# Exploring a minibinder against a viral thiol oxidase

The target is a thiol oxidase from a viral metagenome, possibly a single domain of it.

Target sequence: MKKNVWGPAIWTLFHVLAHKLKDDSFPTIGKPLFYYIIRICNNLPCPDCARHASLFLNKLNPLLLKSKNDLIQTLYVFHNSVNKRTDKPLQPEAILSQYENENIINVFNNFIAVFNTHNNKLLADNLQRKFIIRDFKRWFLNNIQHFTR

Starting 70-residue minibinder: MEEFDFSGFDSNNKDSLLKWQIRFASRLFGIDLEKAEKQLEKELEKAKKKNGKLNLEIIFSAFLDFLDSQ

Predicted complex (target, then binder):
């Protein structure tokens, strides 16, 4: 298990996607983006991690997400909920500024590389994860115009 | 565009942080405003008894416990 590698890659992807999403694109792709985040979290390499992430995310009503700022704030609270559960320090809002200067293509490529290379004993879980990553990759590339670089 | 004032989180003002937390719970978790306020207050009292103080980190941690209990 390589949680110290895939964890940061996933968080960087989520925060960068939210920060780089164009404001006027949220009505078009904000909910699909949020559902891909949920699907990725449901299929983390650590089943216990996936269960806890699902418990948090299932409490949100996606219909109440109306802007990219809502998504940014949701991801911030979600990230700190995971930090607390894993005995990591809670992060202040100011840490979010680190994602503003990331290149979304580099972040995306790193996520794909890291998420595909983990080792999982269950073959069915590996197949499901590959299908989700293929689906997300196609969707992201088809919607790349909705993000700033 | 809906405006969550995230800057209130980083202030020395505990009231500003608490107002932000109640709005977050109501708006994004769909929790009744009065229920959120009462239940968060109970979590804060538990946190104060456990830690002997309420700094901003402890207040945010209690907020996460409140959300987890929903």
């Amino acid at each position: 298990m390589k949680k110290n590698v895939w964890g940061p890659a996933i968080w960087t992807l989520f925060h960068v996607l939210a920060h780089k999403l164009k404001d006027d694109s949220f009505p078009t792709i904000g909910k699909p983006l949020f559902y891909y985040i949920i699907r990725i979290c449901n299929n983390l390499p650590c089943p216990d991690c996936a269960r806890h992430a699902s418990l948090f995310l299932n409490k949100l009503n996606p219909l109440l997400l109306k802007s990219k700022n809502d998504l940014i704030q949701t991801l911030y609270v979600f990230h700190n909920s995971v930090n607390k559960r894993t005995d990591k320090p809670l992060q202040p809002e100011a840490i979010l500024s680190q994602y503003e200067n990331e290149n979304i293509i580099n972040v995306f490529n790193n996520f794909i590389a890291v998420f595909n290379t983990h080792n999982n004993k269950l073959l069915a879980d590996n197949l499901q994860r590959k299908f989700i990553i293929r689906d997300f990759k196609r969707w992201f590339l088809n919607n790349i115009q909705h993000f700033t670089r | 565009m809906e405006e969550f004032d995230f800057s209130g989180f980083d202030s020395n003002n505990k009231d500003s942080l608490l107002k932000w937390q109640i709005r977050f719970a109501s708006r994004l978790f769909g929790i009744d405003l009065e229920k959120a306020e009462k239940q968060l207050e109970k979590e804060l009292e538990k946190a104060k008894k456990k830690n002997g103080k309420l700094n901003l980190e402890i207040i945010f941690s209690a907020f996460l416990d409140f959300l987890d209990s929903q």

The site is mostly helical, with hydrophobic target residues (F56, L60, V77, L90) among charged ones (K59, D70, K84). All structures and outcomes here were computed, not measured.

## 1. F24G + L67H + D68N

Binder F24 packed against target Q73, T74 and V77. L67 and D68 hydrogen-bonded through backbone to target K59, and D68 also formed a salt bridge with it. The model flagged a large affinity loss and found no reliable pose. Removing the ring probably left a cavity, though the lost charge could also have mattered.

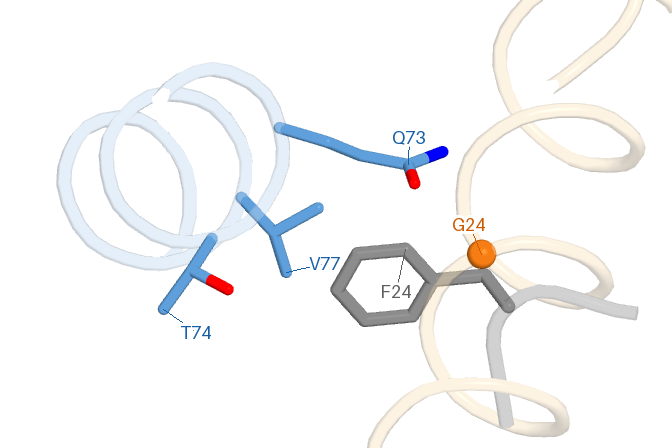
F24G beside target Q73, T74 and V77, with the old side chain gray, the new one orange and target residues blue. Here and below, any dashes link polar atoms that lie close in one sampled model; only those that persist from model to model count as bonds in the text.

## 2. F6Y + F60M + Q70Y

Binder F6 rested on target Y76 and E93, F60 on Y76, N80 and L90, and Q70 grazed K59. The variant was predicted to bind less tightly. Y6 only brushed E93, M60 lost N80, and Y70 added nothing. Thinner packing may explain the decline.

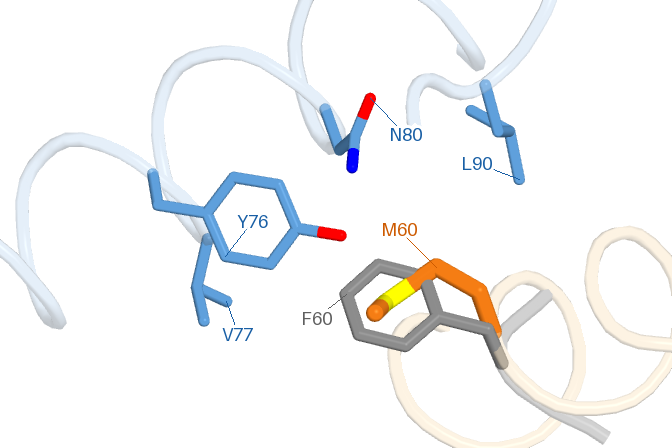
F60M with target Y76, V77, N80 and L90.

## 3. L28I + E41G + D68E

Binder L28 packed on target D70, E41 had no lasting contact, and D68 paired with K59. Predicted affinity improved, making this the best design so far. I28 reached target L65 and T74 as well as D70, while E68 kept the backbone hydrogen bond without the salt bridge. Isoleucine's branched shape may suit this partly hydrophobic patch, though its contribution was not isolated.

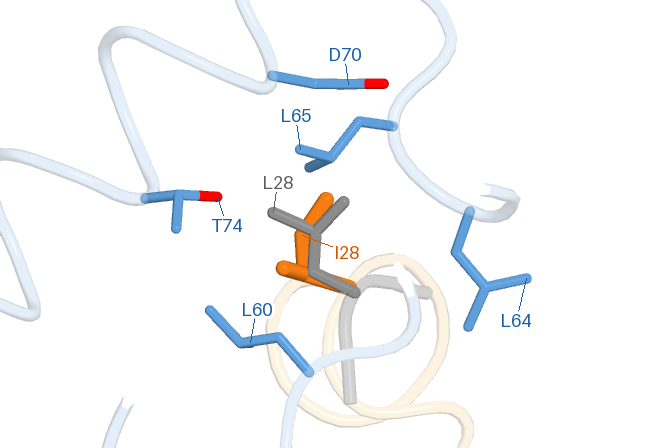
L28I with target L60, L64, L65, D70 and T74.

## 4. D10Q + R27L + L64Y

Binder D10 lay near the like-charged target E93, R27 formed a salt bridge with D70, and L64 nestled against N80, S81, K84 and L90. Per the model, recognition was severely impaired. Q10 hydrogen-bonded to E93, L27 touched target L64, and Y64 added V77 and a hydrogen bond to N80. However, the salt bridge vanished, the pose shifted, and binder F60 left Y76 and N80. The bulky tyrosine may have displaced its neighbor.

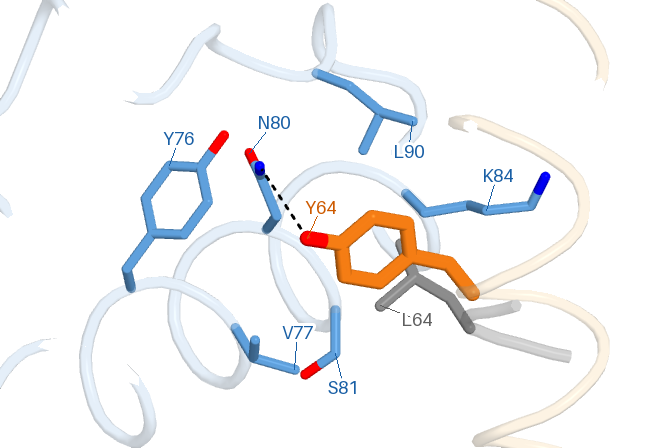
L64Y with target V77, N80, S81, K84 and L90.

## 5. D5K + D10R + F29I

Binder D5 skimmed target N69, Q73 and E93, D10 sat near E93, and F29 packed against F56, K59 and L60. A steep affinity loss was predicted, with no dependable pose. Isoleucine may not cover the surface that the flat ring did, although the two charge reversals complicate that reading.

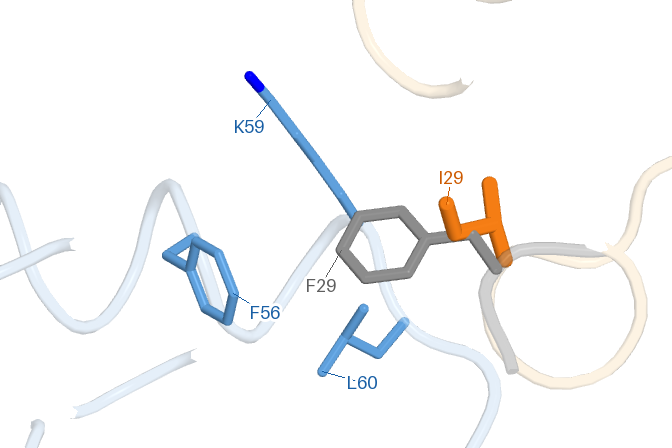
F29I with target F56, K59 and L60.

## 6. E3D + F6W + E57R

In the best design so far, binder E3, F6 and E57 only grazed target N69, E93 and L90, respectively. The variant was expected to bind about as tightly and was not kept. In a shifted pose, W6 packed on target L90 and P92, and binder F4 also reached P92. The extra loop packing brought no evident benefit.

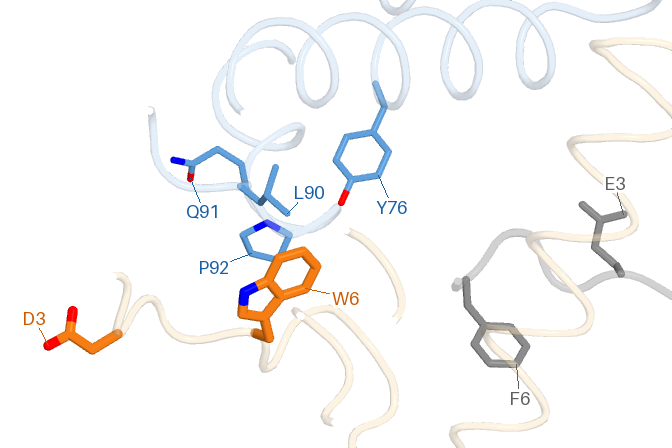
F6W and E3D with target Y76, L90, Q91 and P92, the old binder laid onto the new pose.

## 7. D10N + I28Y + E68R

Binder D10 neighbored target E93, I28 packed on L65, D70 and T74, and E68 bonded through backbone to K59. Computed affinity fell far below the best design so far. Y28 added a hydrogen bond to D70, R68 kept the backbone bond, and binder F9 gained Y76, but W20 lost target Q73 and V77. The larger ring may have disturbed central packing, and arginine near K59 may have been repelled.

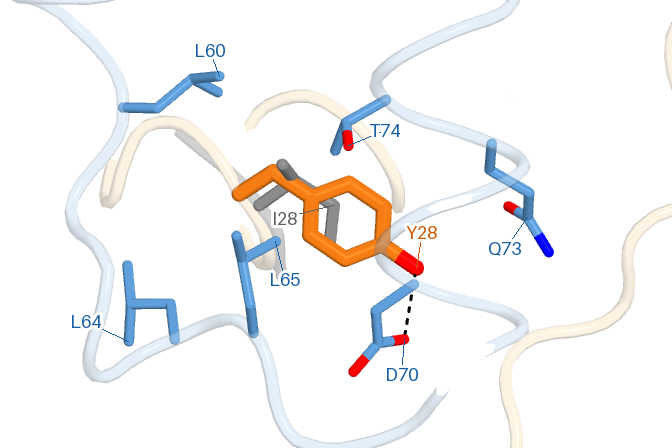
I28Y with target L65, D70, Q73 and T74.

## 8. D5N + F29M + E57L

Binder D5 and E57 made only glancing contacts, while F29 lay against target F56, K59 and L60. Per the model, recognition probably suffered. M29 lost F56 and merely brushed the others. L57 gained target Y76, V77 and N80, but the pose shifted and binder W20 and F24 both left V77. Flexible methionine seemed a poor stand-in for the ring.

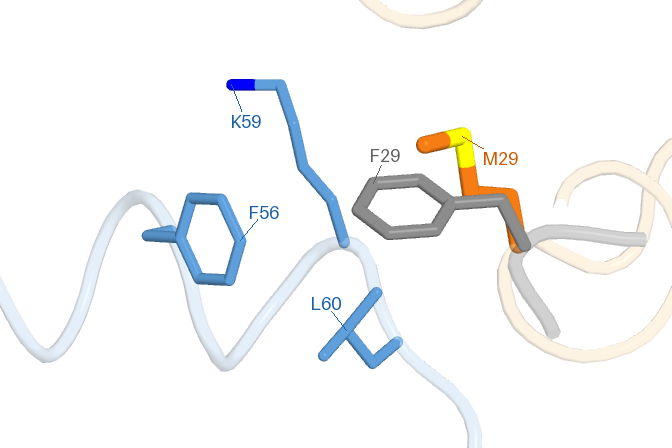
F29M with target F56, K59 and L60.

## 9. F24Y + F29L + L64A

Binder F24 covered target Q73, T74 and V77, F29 the F56 patch, and L64 the surface around N80 and K84. The model flagged a major affinity loss and could not place the binder confidently. Adding a hydroxyl at one hydrophobic contact while shrinking two others probably undermined the fit.

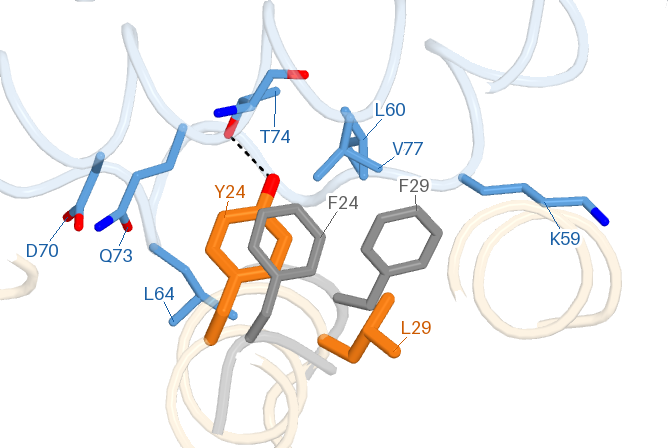
F24Y and F29L with target K59, L60, Q73, T74 and V77.

## 10. F6L + R27K + I28T

Binder F6 brushed target E93, R27 paired with D70, and I28 packed on L65, D70 and T74. Weaker binding was predicted. L6 made no stable contact, while K27 preserved the salt bridge. T28 traded its packing for a backbone-to-backbone hydrogen bond with target N61, suggesting that threonine was too small or polar here.

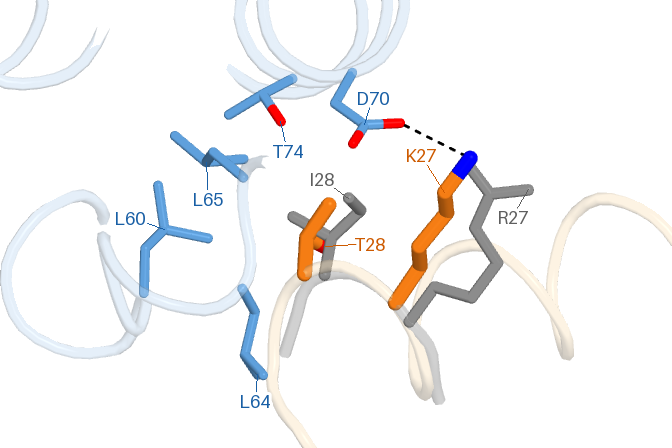
I28T and R27K with target L60, L65, D70 and T74.

## 11. D10E + F29K + F60Y

Binder D10 sat near target E93, F29 on F56, K59 and L60, and F60 on Y76, N80 and L90. Modelled affinity dropped sharply. E10 had no lasting contact, K29 retained only L60, and Y60 lost L90. Lysine probably suited neither the hydrophobic patch nor the positive K59.

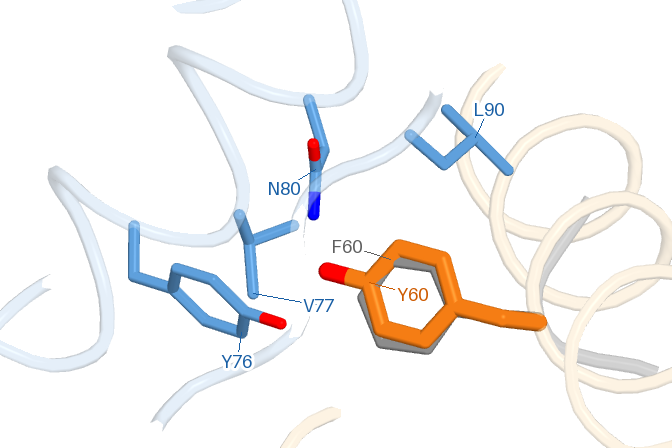
F60Y with target Y76, V77, N80 and L90.

## 12. E57D + L64A + D65E

Binder E57 grazed target L90, L64 packed on N80, S81, K84 and L90, and D65 formed a salt bridge with K84. Per the model, recognition was badly impaired, and no trustworthy pose emerged. With both acidic substitutions preserving charge, the missing leucine bulk was the likeliest cause.

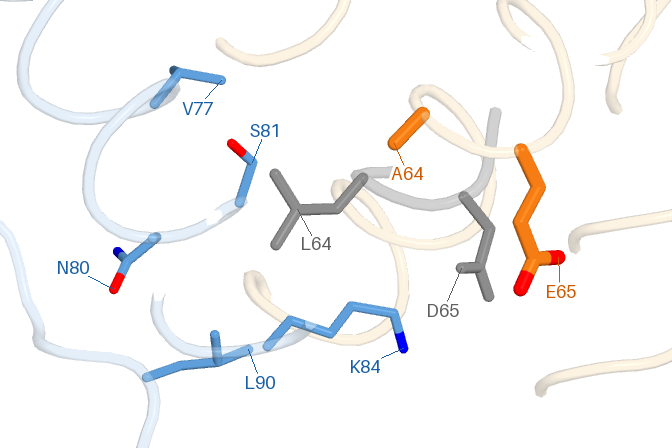
L64A and D65E with target N80, S81, K84 and L90, the variant laid onto the earlier design's pose.

## 13. D5P + D15R + S69K

Binder D5 skimmed target N69, Q73 and E93, while D15 and S69 had no persistent contacts. The model flagged an affinity gain, and this became the best design so far. None of the new residues steadily touched the target, although binder E57 now packed on L90. The contacts do not readily explain the gain; a stiffer loop or more positive charge might have helped.

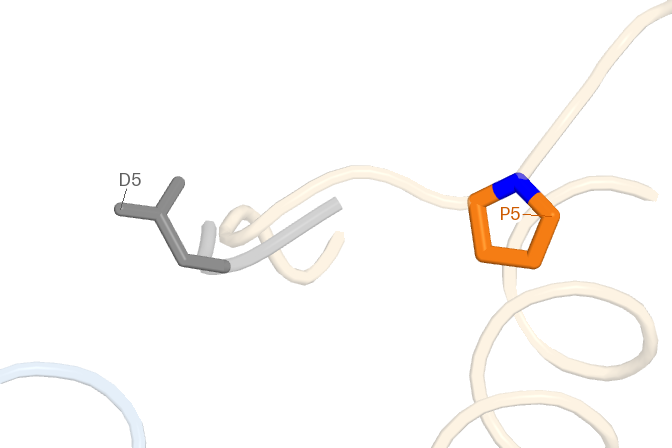
D5P, with the old binder laid onto the new pose and no target residue close enough to draw.

## 14. F9R + G30W + S61Q

Binder F9 packed on target E93, G30 grazed target L64, and S61 hydrogen-bonded to K84. The variant was expected to bind less tightly. W30 packed on target L64, but R9 lost E93. Q61 exchanged the hydrogen bond for contact with L90, which binder E57 and F60 both lost. The longer glutamine may have crowded them out.

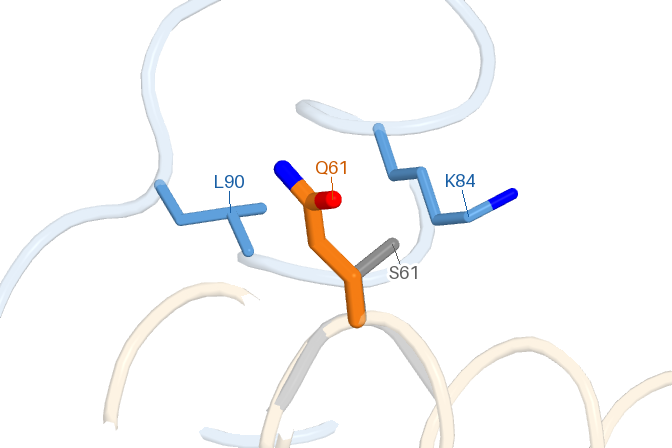
S61Q with target K84 and L90.

## 15. L64D + L67W + Q70Y

Binder L64 packed on target N80, S81, K84 and L90, while L67 brushed K59 and V77, and Q70 brushed K59. Predicted affinity plunged, leaving no credible pose. Even near K84, burying aspartate in place of leucine was probably costly, and tryptophan may have added crowding.

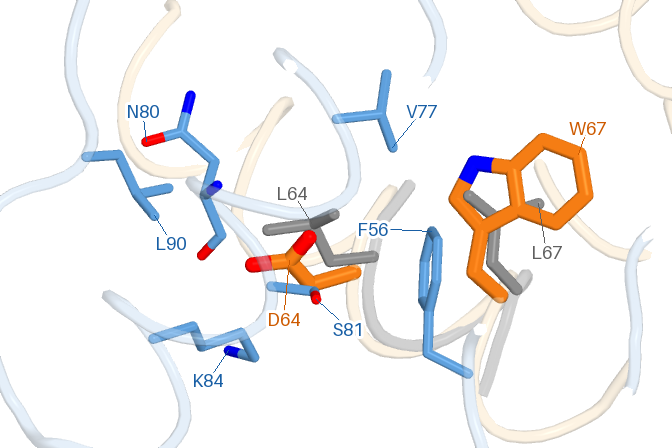
L64D and L67W with target F56, V77, N80, K84 and L90, the variant laid onto the earlier design's pose.

## 16. S7I + F60I + Q70M

Binder S7 grazed target N69 and Q73, F60 packed on Y76, N80 and L90, and Q70 grazed K59. Per the model, recognition remained about the same, and the variant was not kept. I60 retained only L90, but binder W20 picked up Y76 and E57 hydrogen-bonded to the L90 backbone. Neighbors apparently can compensate for this ring, so F60M alone need not explain variant 2's decline.

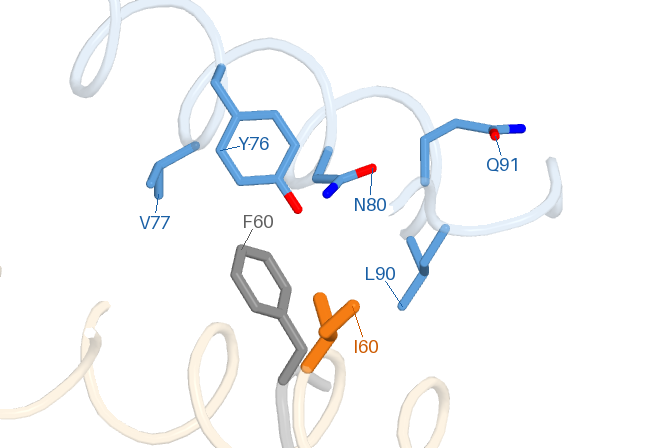
F60I with target Y76, V77, N80 and L90.

## What this target wants from a binder

Variant 13 was best overall, carrying D5P + D15R + L28I + E41G + D68E + S69K. It had a confidently modelled interface and higher predicted affinity than the start.

Final sequence: MEEFPFSGFDSNNKRSLLKWQIRFASRIFGIDLEKAEKQLGKELEKAKKKNGKLNLEIIFSAFLDFLEKQ

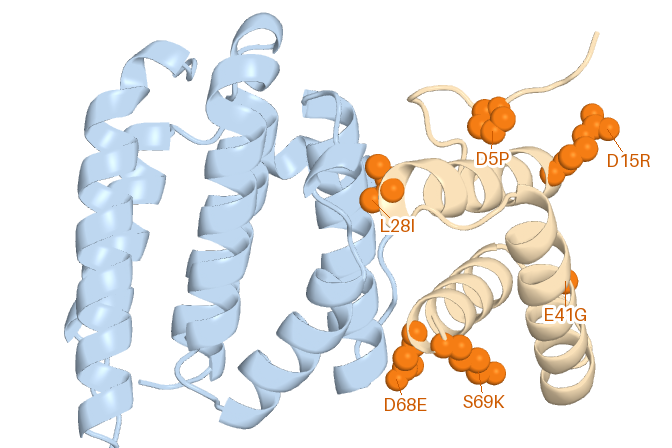
The final complex, with the target pale blue, the binder pale orange and side chains that differ from the start as orange spheres.

The predictions favor a hydrophobic center: binder W20, F24 and F63 over target V77, F29 against F56, K59 and L60, and L64 between N80 and L90. Isoleucine was favored at binder position 28, beside target L65 and D70, while position 60 tolerated phenylalanine or isoleucine against L90. Around this center, the preferred design kept binder R27 paired with target D70, S61 and D65 with K84, and a backbone hydrogen bond from E68 to K59.

The predictions argue against replacing binder F24, F29 or L64, or trading central packing for new peripheral contacts. Every variant changing binder D10 also fared much worse, though each altered a central residue too. Because substitutions always came in groups, these preferences remain inferences.